# An antibody Fv against a Bacillaceae PqqD family protein

The target, a PqqD family protein from Bacillaceae: MSREICVIQNVQLTELHNEAILFSIDSGVYYSLDEIGLDIWSLISNSRDSIRIKEIEDYLLITYQISEHDKETISADVKDFIYSLESKGLVKIT

The starting Fv, with VH and VL each numbered sequentially: VH: QVQLQESGPGLVKPSQTLSLTCTVSAYSITHIYFDNWIRQHPGKGLEWIGYITLIHKTGYNPSLKSRVTISRDTSKNQFSLKLSSVTAADTAVYYCARLDFGEFIDSWGQGTTLTVSS VL: DIQMTQSPSSLSASVGDRVTITCRASQNDDLYFAWYQQKPGKVPKPLIYSDDDLYSGVPSRFSGSGSGTDFTLTISSLQPEDVATYFCHQINGFLFTFGAGTKLELK

Backbone model:
């Protein structure tokens, strides 16, 4: 069972020095992203059609050199973040 | 499958900056990949230089990190290596290669020979 | 310090011999492991991934085994076309790492 994620239209990204801001045109709300949040958003938005949650998890494990001890915690955090993006109307999960 | 081709000078003088470009053609079936530079000194094994990802994150071999910059030009389907302050010890065959999320590198360029000579 | 120790560094063997090449990682193998073959004058190509899965088109005389930090490549009956340098490869948390290589020649 692989959940696929793609971005919703009318969301703009602005990058400042040390942070990133998502703006939802439809809701008029701004959301601040930390470094990992920006990476997750960038992976989803740069995907050809959609991307799987597992692919995002594996990318982060390799890129941030996360230990086996921390894998389960990171996976849960990634899922929580992605579901929060969906609840805000920023991504669609299928 | 994905095809990669290196381009750059064959000869560079000591203290100059080496600049190589890899052009990627054909469609990758994976969504996540690490584009790598790898070199092979004459008669020696393979040395990983670094990678760049689709979102421009980089990772470098610690022994080279102070001299290496890898960058991506998405509009041209290219990624590049700059290695500063070269010496004769940098003489090698340079490969670009894509690591698919199958945990192995199955797409290699043909390699380009760089000679550092005064 | 993360290291891949590959042995032997060179090996001479006769056609039909069983050949064994080993790699030892200095750190627990939480990530992926592969074997590459580089024939003289050619680019490296994969032989085995995920420690024992043969890449498409690789002859069945090649096999991989191992666990934890110790991995082995075996050629059950050496053929003349197997003259090459063999490399192990691992992503191990902090580095993309190759072994130093094993140069295999006919006796």
């Amino acid at each position: 069972m692989s959940r696929e994620i793609c971005v919703i239209q009318n969301v703009q990204l602005t990058e400042l020095h040390n942070e990133a801001i998502l703006f939802s045109i439809d809701s008029g709300v701004y959301y601040s992203l930390d470094e990992i949040g920006l990476d997750i958003w960038s992976l989803i938005s740069n995907s050809r059609d959609s991307i799987r949650i597992k692919e995002i998890e594996d990318y982060l494990l390799i890129t941030y050199q996360i230990s086996e001890h921390d894998k389960e915690t990171i996976s849960a955090d990634v899922k929580d973040f992605i579901y929060s993006l969906e609840s805000k109307g920023l991504v669609k999960i299928t | 499958q994905v095809q990669l081709q290196e381009s750059g000078p064959g000869l560079v003088k000591p203290s100059q900056t080496l600049s190589l470009t890899c052009t990627v053609s054909a469609y990758s079936i994976t969504h996540i990949y690490f584009d790598n530079w790898i070199r092979q000194h004459p008669g020696k094994g393979l040395e990983w230089i670094g990678y760049i990802t689709l979102i421009h994150k980089t990772g470098y071999n610690p022994s080279l990190k102070s001299r290496v910059t890898i960058s991506r030009d998405t509009s041209k389907n290219q990624f590049s290596l700059k290695l500063s302050s070269v010496t004769a010890a940098d003489t090698a065959v340079y490969y670009c290669a894509r690591l698919d999320f199958g945990e192995f590198i199955d797409s290699w360029g043909q390699g380009t020979t760089l000679t550092v000579s005064s | 310090d993360i290291q891949m120790t590959q042995s032997p560094s060179s090996l001479s063997a006769s056609v039909g011999d069983r050949v064994t090449i080993t790699c030892r990682a200095s750190q627990n193998d939480d990530l992926y492991f592969a074997w590459y073959q580089q024939k003289p004058g050619k680019v490296p190509k994969p032989l085995i991934y995920s420690d024992d899965d043969l890449y498409s088109g690789v002859p069945s005389r090649f096999s991989g085994s191992g666990s934890g930090t110790d991995f082995t490549l075996t050629i059950s009956s050496l053929q003349p076309e197997d003259v090459a340098t063999y490399f192990c490869h691992q992503i191990n948390g902090f580095l993309f790492t190759f072994g130093a290589g094993t140069k295999l020649e006919l006796k």

All structures here were modelled, so every effect on binding is a prediction and not a measurement.

## CDR-H2 and CDR-L3

The first mutant paired VH I55P with VL G93D. VH I55 lay against the target's helical residues D39, S42, L43 and Y59, while VL G93 only grazed target Q65. Predicted binding worsened. The mutant could not be placed reliably on the target. Proline may have distorted CDR-H2, though the new aspartate could also have been responsible.

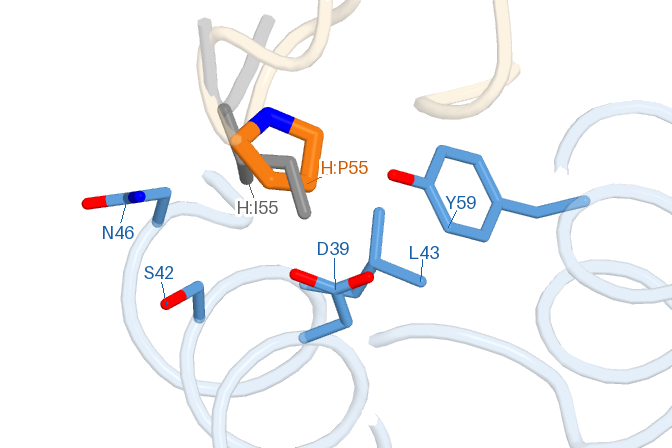
VH I55P near target D39, S42, L43 and Y59, with the old side chain gray, the new one orange and target residues blue. In every panel, a dashed line is a polar contact in that particular model; the text goes by what most predictions agree on, which may be fewer bonds.

VL F96I replaced a CDR-L3 ring that just brushed target I62. With this mutation, the target was predicted to be held far more weakly, and no trustworthy complex emerged. So light a contact hardly explains the loss. The ring may have supported the loops where VH and VL meet.

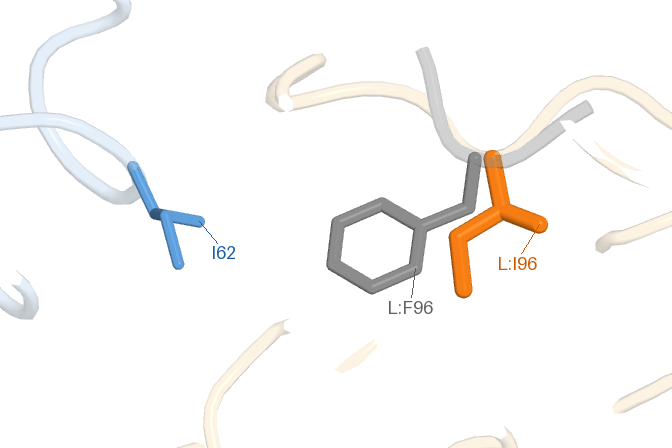
VL F96I laid onto the earlier pose, beside target I62.

VH T53I altered a threonine that both hydrogen-bonded to target Y59 and rested against it. Computed affinity fell sharply relative to the running best, and the binding mode became uncertain. Isoleucine keeps threonine's branching but lacks its hydroxyl, so the likely cost was a polar partner for the tyrosine.

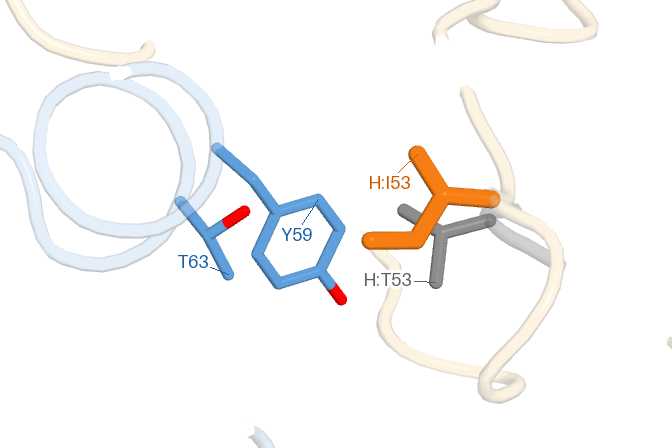
VH T53I laid onto the earlier pose, near target Y59 and T63.

## CDR-H1 and the neighbouring VH loops

Next came VH F34Q with VH L54V. The phenylalanine leaned on target I62, and the leucine had no consistent contact. Following these mutations, predicted binding was reduced, with no dependable pose to inspect. Glutamine would be a poorer partner for a greasy isoleucine, but its effect could not be separated from the valine's.

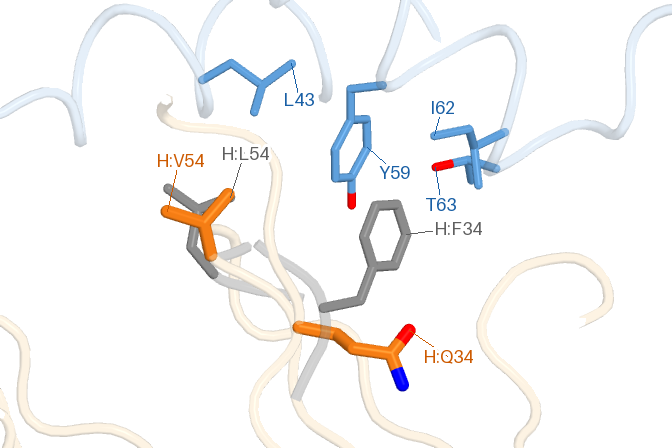
VH F34Q and L54V near target L43, Y59, I62 and T63.

VH H31K changed a histidine that hydrogen-bonded to the backbone of target S50, in a loop. In the model, this seemed to hurt binding. Lysine can also donate a hydrogen bond, and without a credible complex the reason stayed unclear.

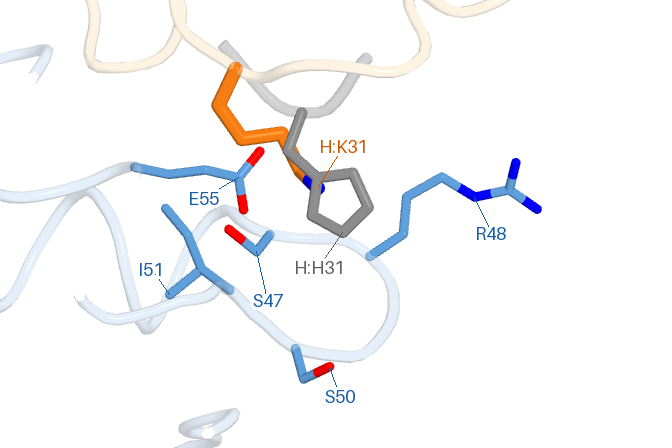
VH H31K near target R48, S50, I51 and E55.

A triple mutant combined VH I32L, F34P and T53R. VH I32 had nestled against target I51, E55 and Y59, VH F34 against target I62, and VH T53 had bonded to target Y59. Predicted binding worsened greatly, and the pose was unresolved. Proline could have bent CDR-H1 and arginine could have crowded the tyrosine, but no single mutation could be blamed.

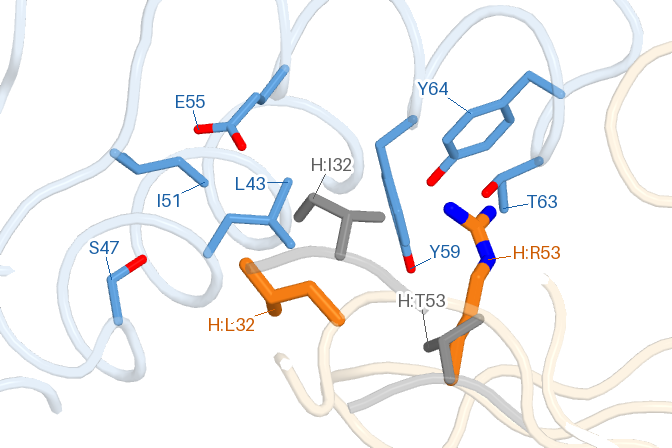
VH I32L and T53R laid onto the earlier pose, near target I51, E55, Y59 and T63.

VH I55R was tried with VH F101Y. The isoleucine covered the patch around target L43 and Y59, and the CDR-H3 phenylalanine met target D58 and I62. The target was expected to be held more weakly, and the model settled on no convincing arrangement. Both mutations brought polar groups into partly nonpolar contacts, and either may have been costly.

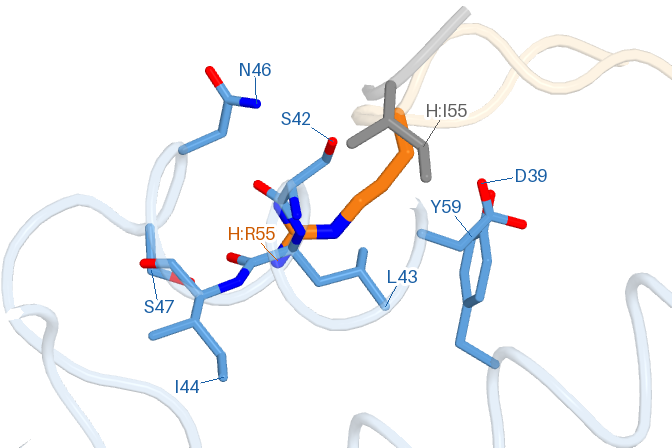
VH I55R laid onto the earlier pose, near target D39, S42, L43 and Y59.

VH T53S and L54R changed the partner of target Y59 and its neighbour, which had no stable contact. Computed affinity dropped far below that of the running best, again without a reliable pose. Serine retained a hydroxyl, so that group did not guarantee success, although the bulky arginine may have been the problem. The starting design remained the running best.

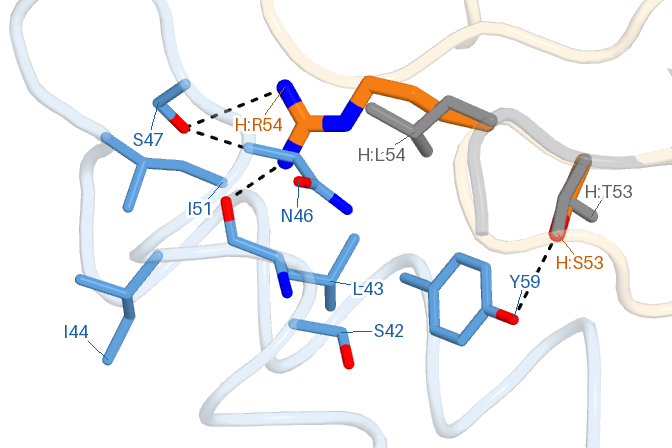
VH T53S and L54R near target L43, I51 and Y59.

VH H31K then returned alongside VH T53D, changing the residues bonded to the target's S50 backbone and Y59, respectively. Following this pair, predicted binding was enhanced, and the mutant became the running best. VH K31 kept the backbone bond, while VH D53 still bonded to and rested on target Y59. Since the lysine alone had fared worse, the gain probably came from the aspartate or from the combination. A carboxylate is a good acceptor for a tyrosine hydroxyl.

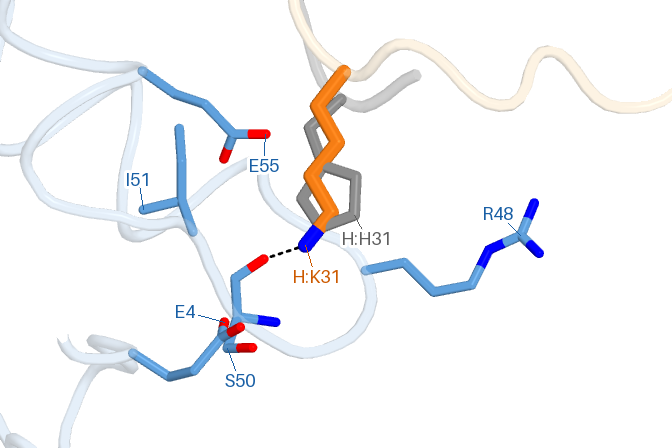
VH H31K near target R48, S50, I51 and E55.

## The VL edge

VL G93N added a side chain where glycine now skimmed target I62. The mutation seemed neutral for predicted binding and was not kept. The asparagine lay against target Q65 and hydrogen-bonded to it. Such a bond between exposed amides may do little more than replace bonds to water.

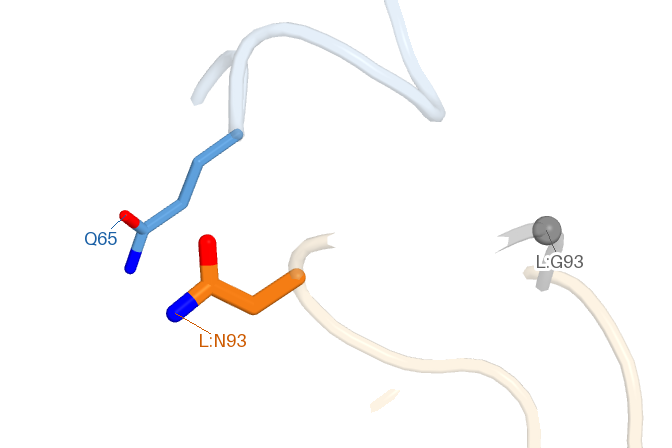
VL G93N beside target Q65, with the old binder laid onto the new pose.

VL L31E put a charge into CDR-L1, at a leucine with no persistent target contact. Predicted binding held about level, and the leucine stayed. The glutamate found no partner either, which probably explains the indifference.

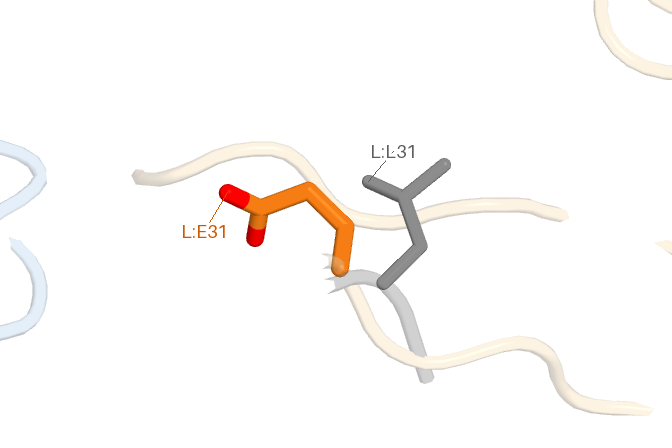
VL L31E, with no target residue close enough to draw.

VL Y32F removed the hydroxyl from a neighbouring residue that also stood clear of the target. The target was predicted to be held about equally tightly, so the running best was unchanged. Phenylalanine made no lasting contact, and the hydroxyl appeared dispensable.

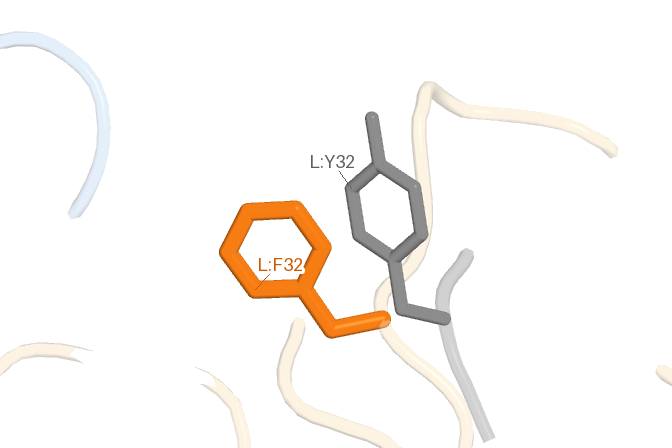
VL Y32F, with no target residue within drawing range.

## The helical patch and its rim

VH I55L reshaped the side chain lying on target D39, S42, L43 and Y59. Computed affinity increased relative to the running best, and the leucine was carried forward. It touched the same residues, but the surroundings shifted. VH I32 reached target L43, VL L31 reached target L61, and VH K57 lost a hydrogen bond to target Y64. VL D29 also came close to the like-charged target E68. Leucine branches farther from the backbone than isoleucine, which may have let the Fv seat better.

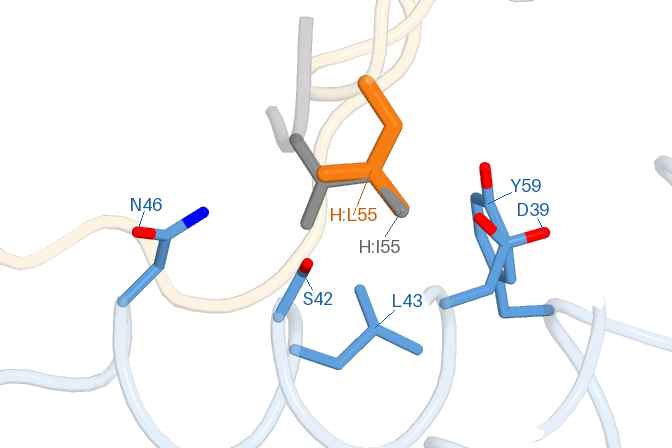
VH I55L against target D39, S42, L43 and Y59.

VL D29Y replaced that aspartate, which was pressed against target E68. Following the mutation, predicted binding was enhanced, giving a new running best. The tyrosine hydrogen-bonded to the backbone of target I66 and spread across target S67, E68 and K71. It probably helped both by relieving charge repulsion and by covering more surface.

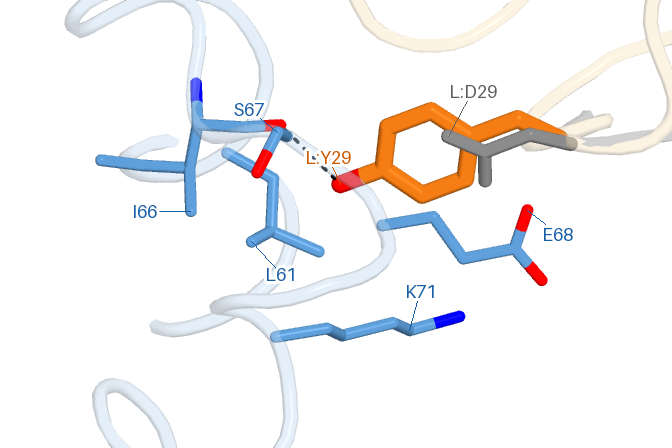
VL D29Y near target I66, S67, E68 and K71.

The next mutant combined the reversion VH K31H with VH L55R. The lysine had bonded to the target's S50 backbone, and the leucine had covered target D39, S42, L43 and Y59. In the model, the pair seemed to hurt binding badly, and it was dropped.

VH R55 formed a salt bridge with target D39 and a hydrogen bond to target S42, and VH K57 regained its bond to target Y64. However, the arginine no longer touched target L43, and VH H31 lost the backbone bond, merely grazing target E55. The new polar contacts apparently did not repay those losses. Both mutants with arginine at VH 55 fared worse, though neither tested it alone.

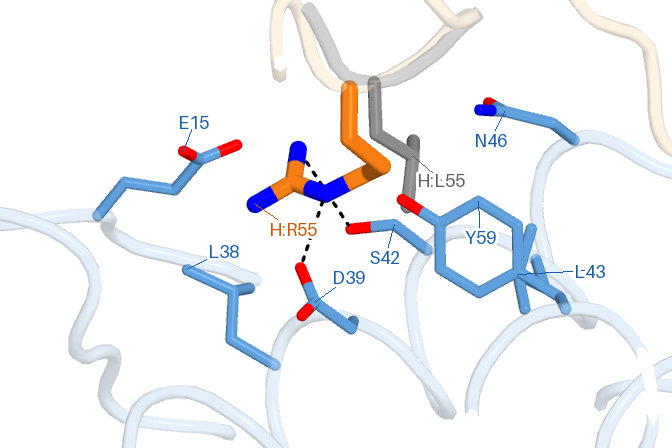
VH L55R near target D39, S42, L43 and Y59.

VH F101V, VL G93N and VL F94G were made together. VH F101 had rested on target D58 and I62, VL G93 had skimmed target L61 and I62, and VL F94 had lain against target I62 and Q65. Predicted binding improved, and all three were kept.

VH V101 retained only target D58, VL N93 leaned on target Q65, and VL G94 made glancing contacts with target L61, I62 and Q65. VH D53 gained a hydrogen bond to target T63. Meanwhile VH F34 lost touch with target T63, VL Y29 with target K71, and VL L31 with target L61. Removing two rings may have let the loops settle differently, but the contacts do not clearly explain the gain. VL G93N had been neutral in an earlier background, and the other two were never isolated.

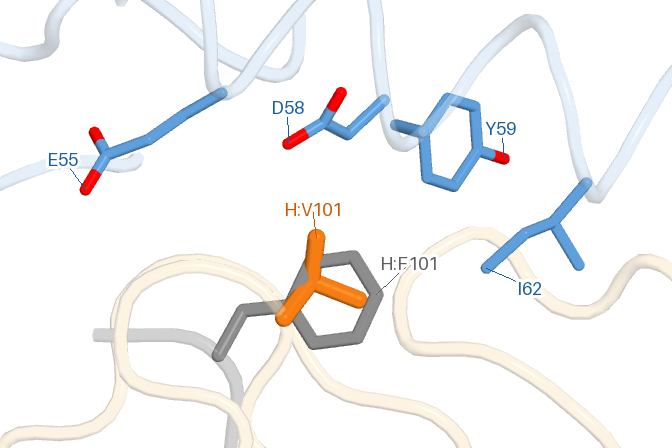
VH F101V near target E55, D58, Y59 and I62.

## What the target wants

That last mutant was the best overall, with a confidently modelled interface and far better predicted binding than the start. It carried VH H31K, T53D, I55L and F101V, and VL D29Y, G93N and F94G.

Its sequence: VH: QVQLQESGPGLVKPSQTLSLTCTVSAYSITKIYFDNWIRQHPGKGLEWIGYIDLLHKTGYNPSLKSRVTISRDTSKNQFSLKLSSVTAADTAVYYCARLDVGEFIDSWGQGTTLTVSS VL: DIQMTQSPSSLSASVGDRVTITCRASQNYDLYFAWYQQKPGKVPKPLIYSDDDLYSGVPSRFSGSGSGTDFTLTISSLQPEDVATYFCHQINNGLFTFGAGTKLELK

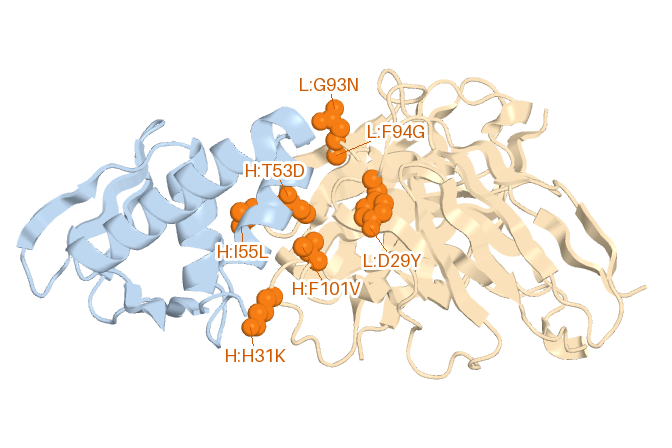
The final complex, with the target pale blue, the binder pale orange and side chains that differ from the start as orange spheres.

The predictions favor nonpolar cover over the target's helical L43, Y59 and I62. VH I32, L54 and L55 covered the first two, with leucine preferred to isoleucine at VH 55. VH F34 and Y51 and VL L31, I91 and F96 surrounded target I62. The ring at VL 96 looked worth keeping, whereas those at VH 101 and VL 94 could go when changed together with VL G93N.

They also favor a few well-placed polar groups. Aspartate at VH 53, tested only alongside VH K31, bonded to target Y59 and T63. That lysine reached the target's S50 backbone, and VH K57 paired with target E35 and D39. Near target E68, tyrosine was preferred to aspartate at VL 29, although its contacts were not evident in the final model.

The predictions argue against isoleucine at VH 53 or VL 96, and against an acid facing target E68. More tentatively, since these came only in combinations, they disfavor proline at VH 34 or 55 and arginine at VH 53 to 55, even where it can make a salt bridge.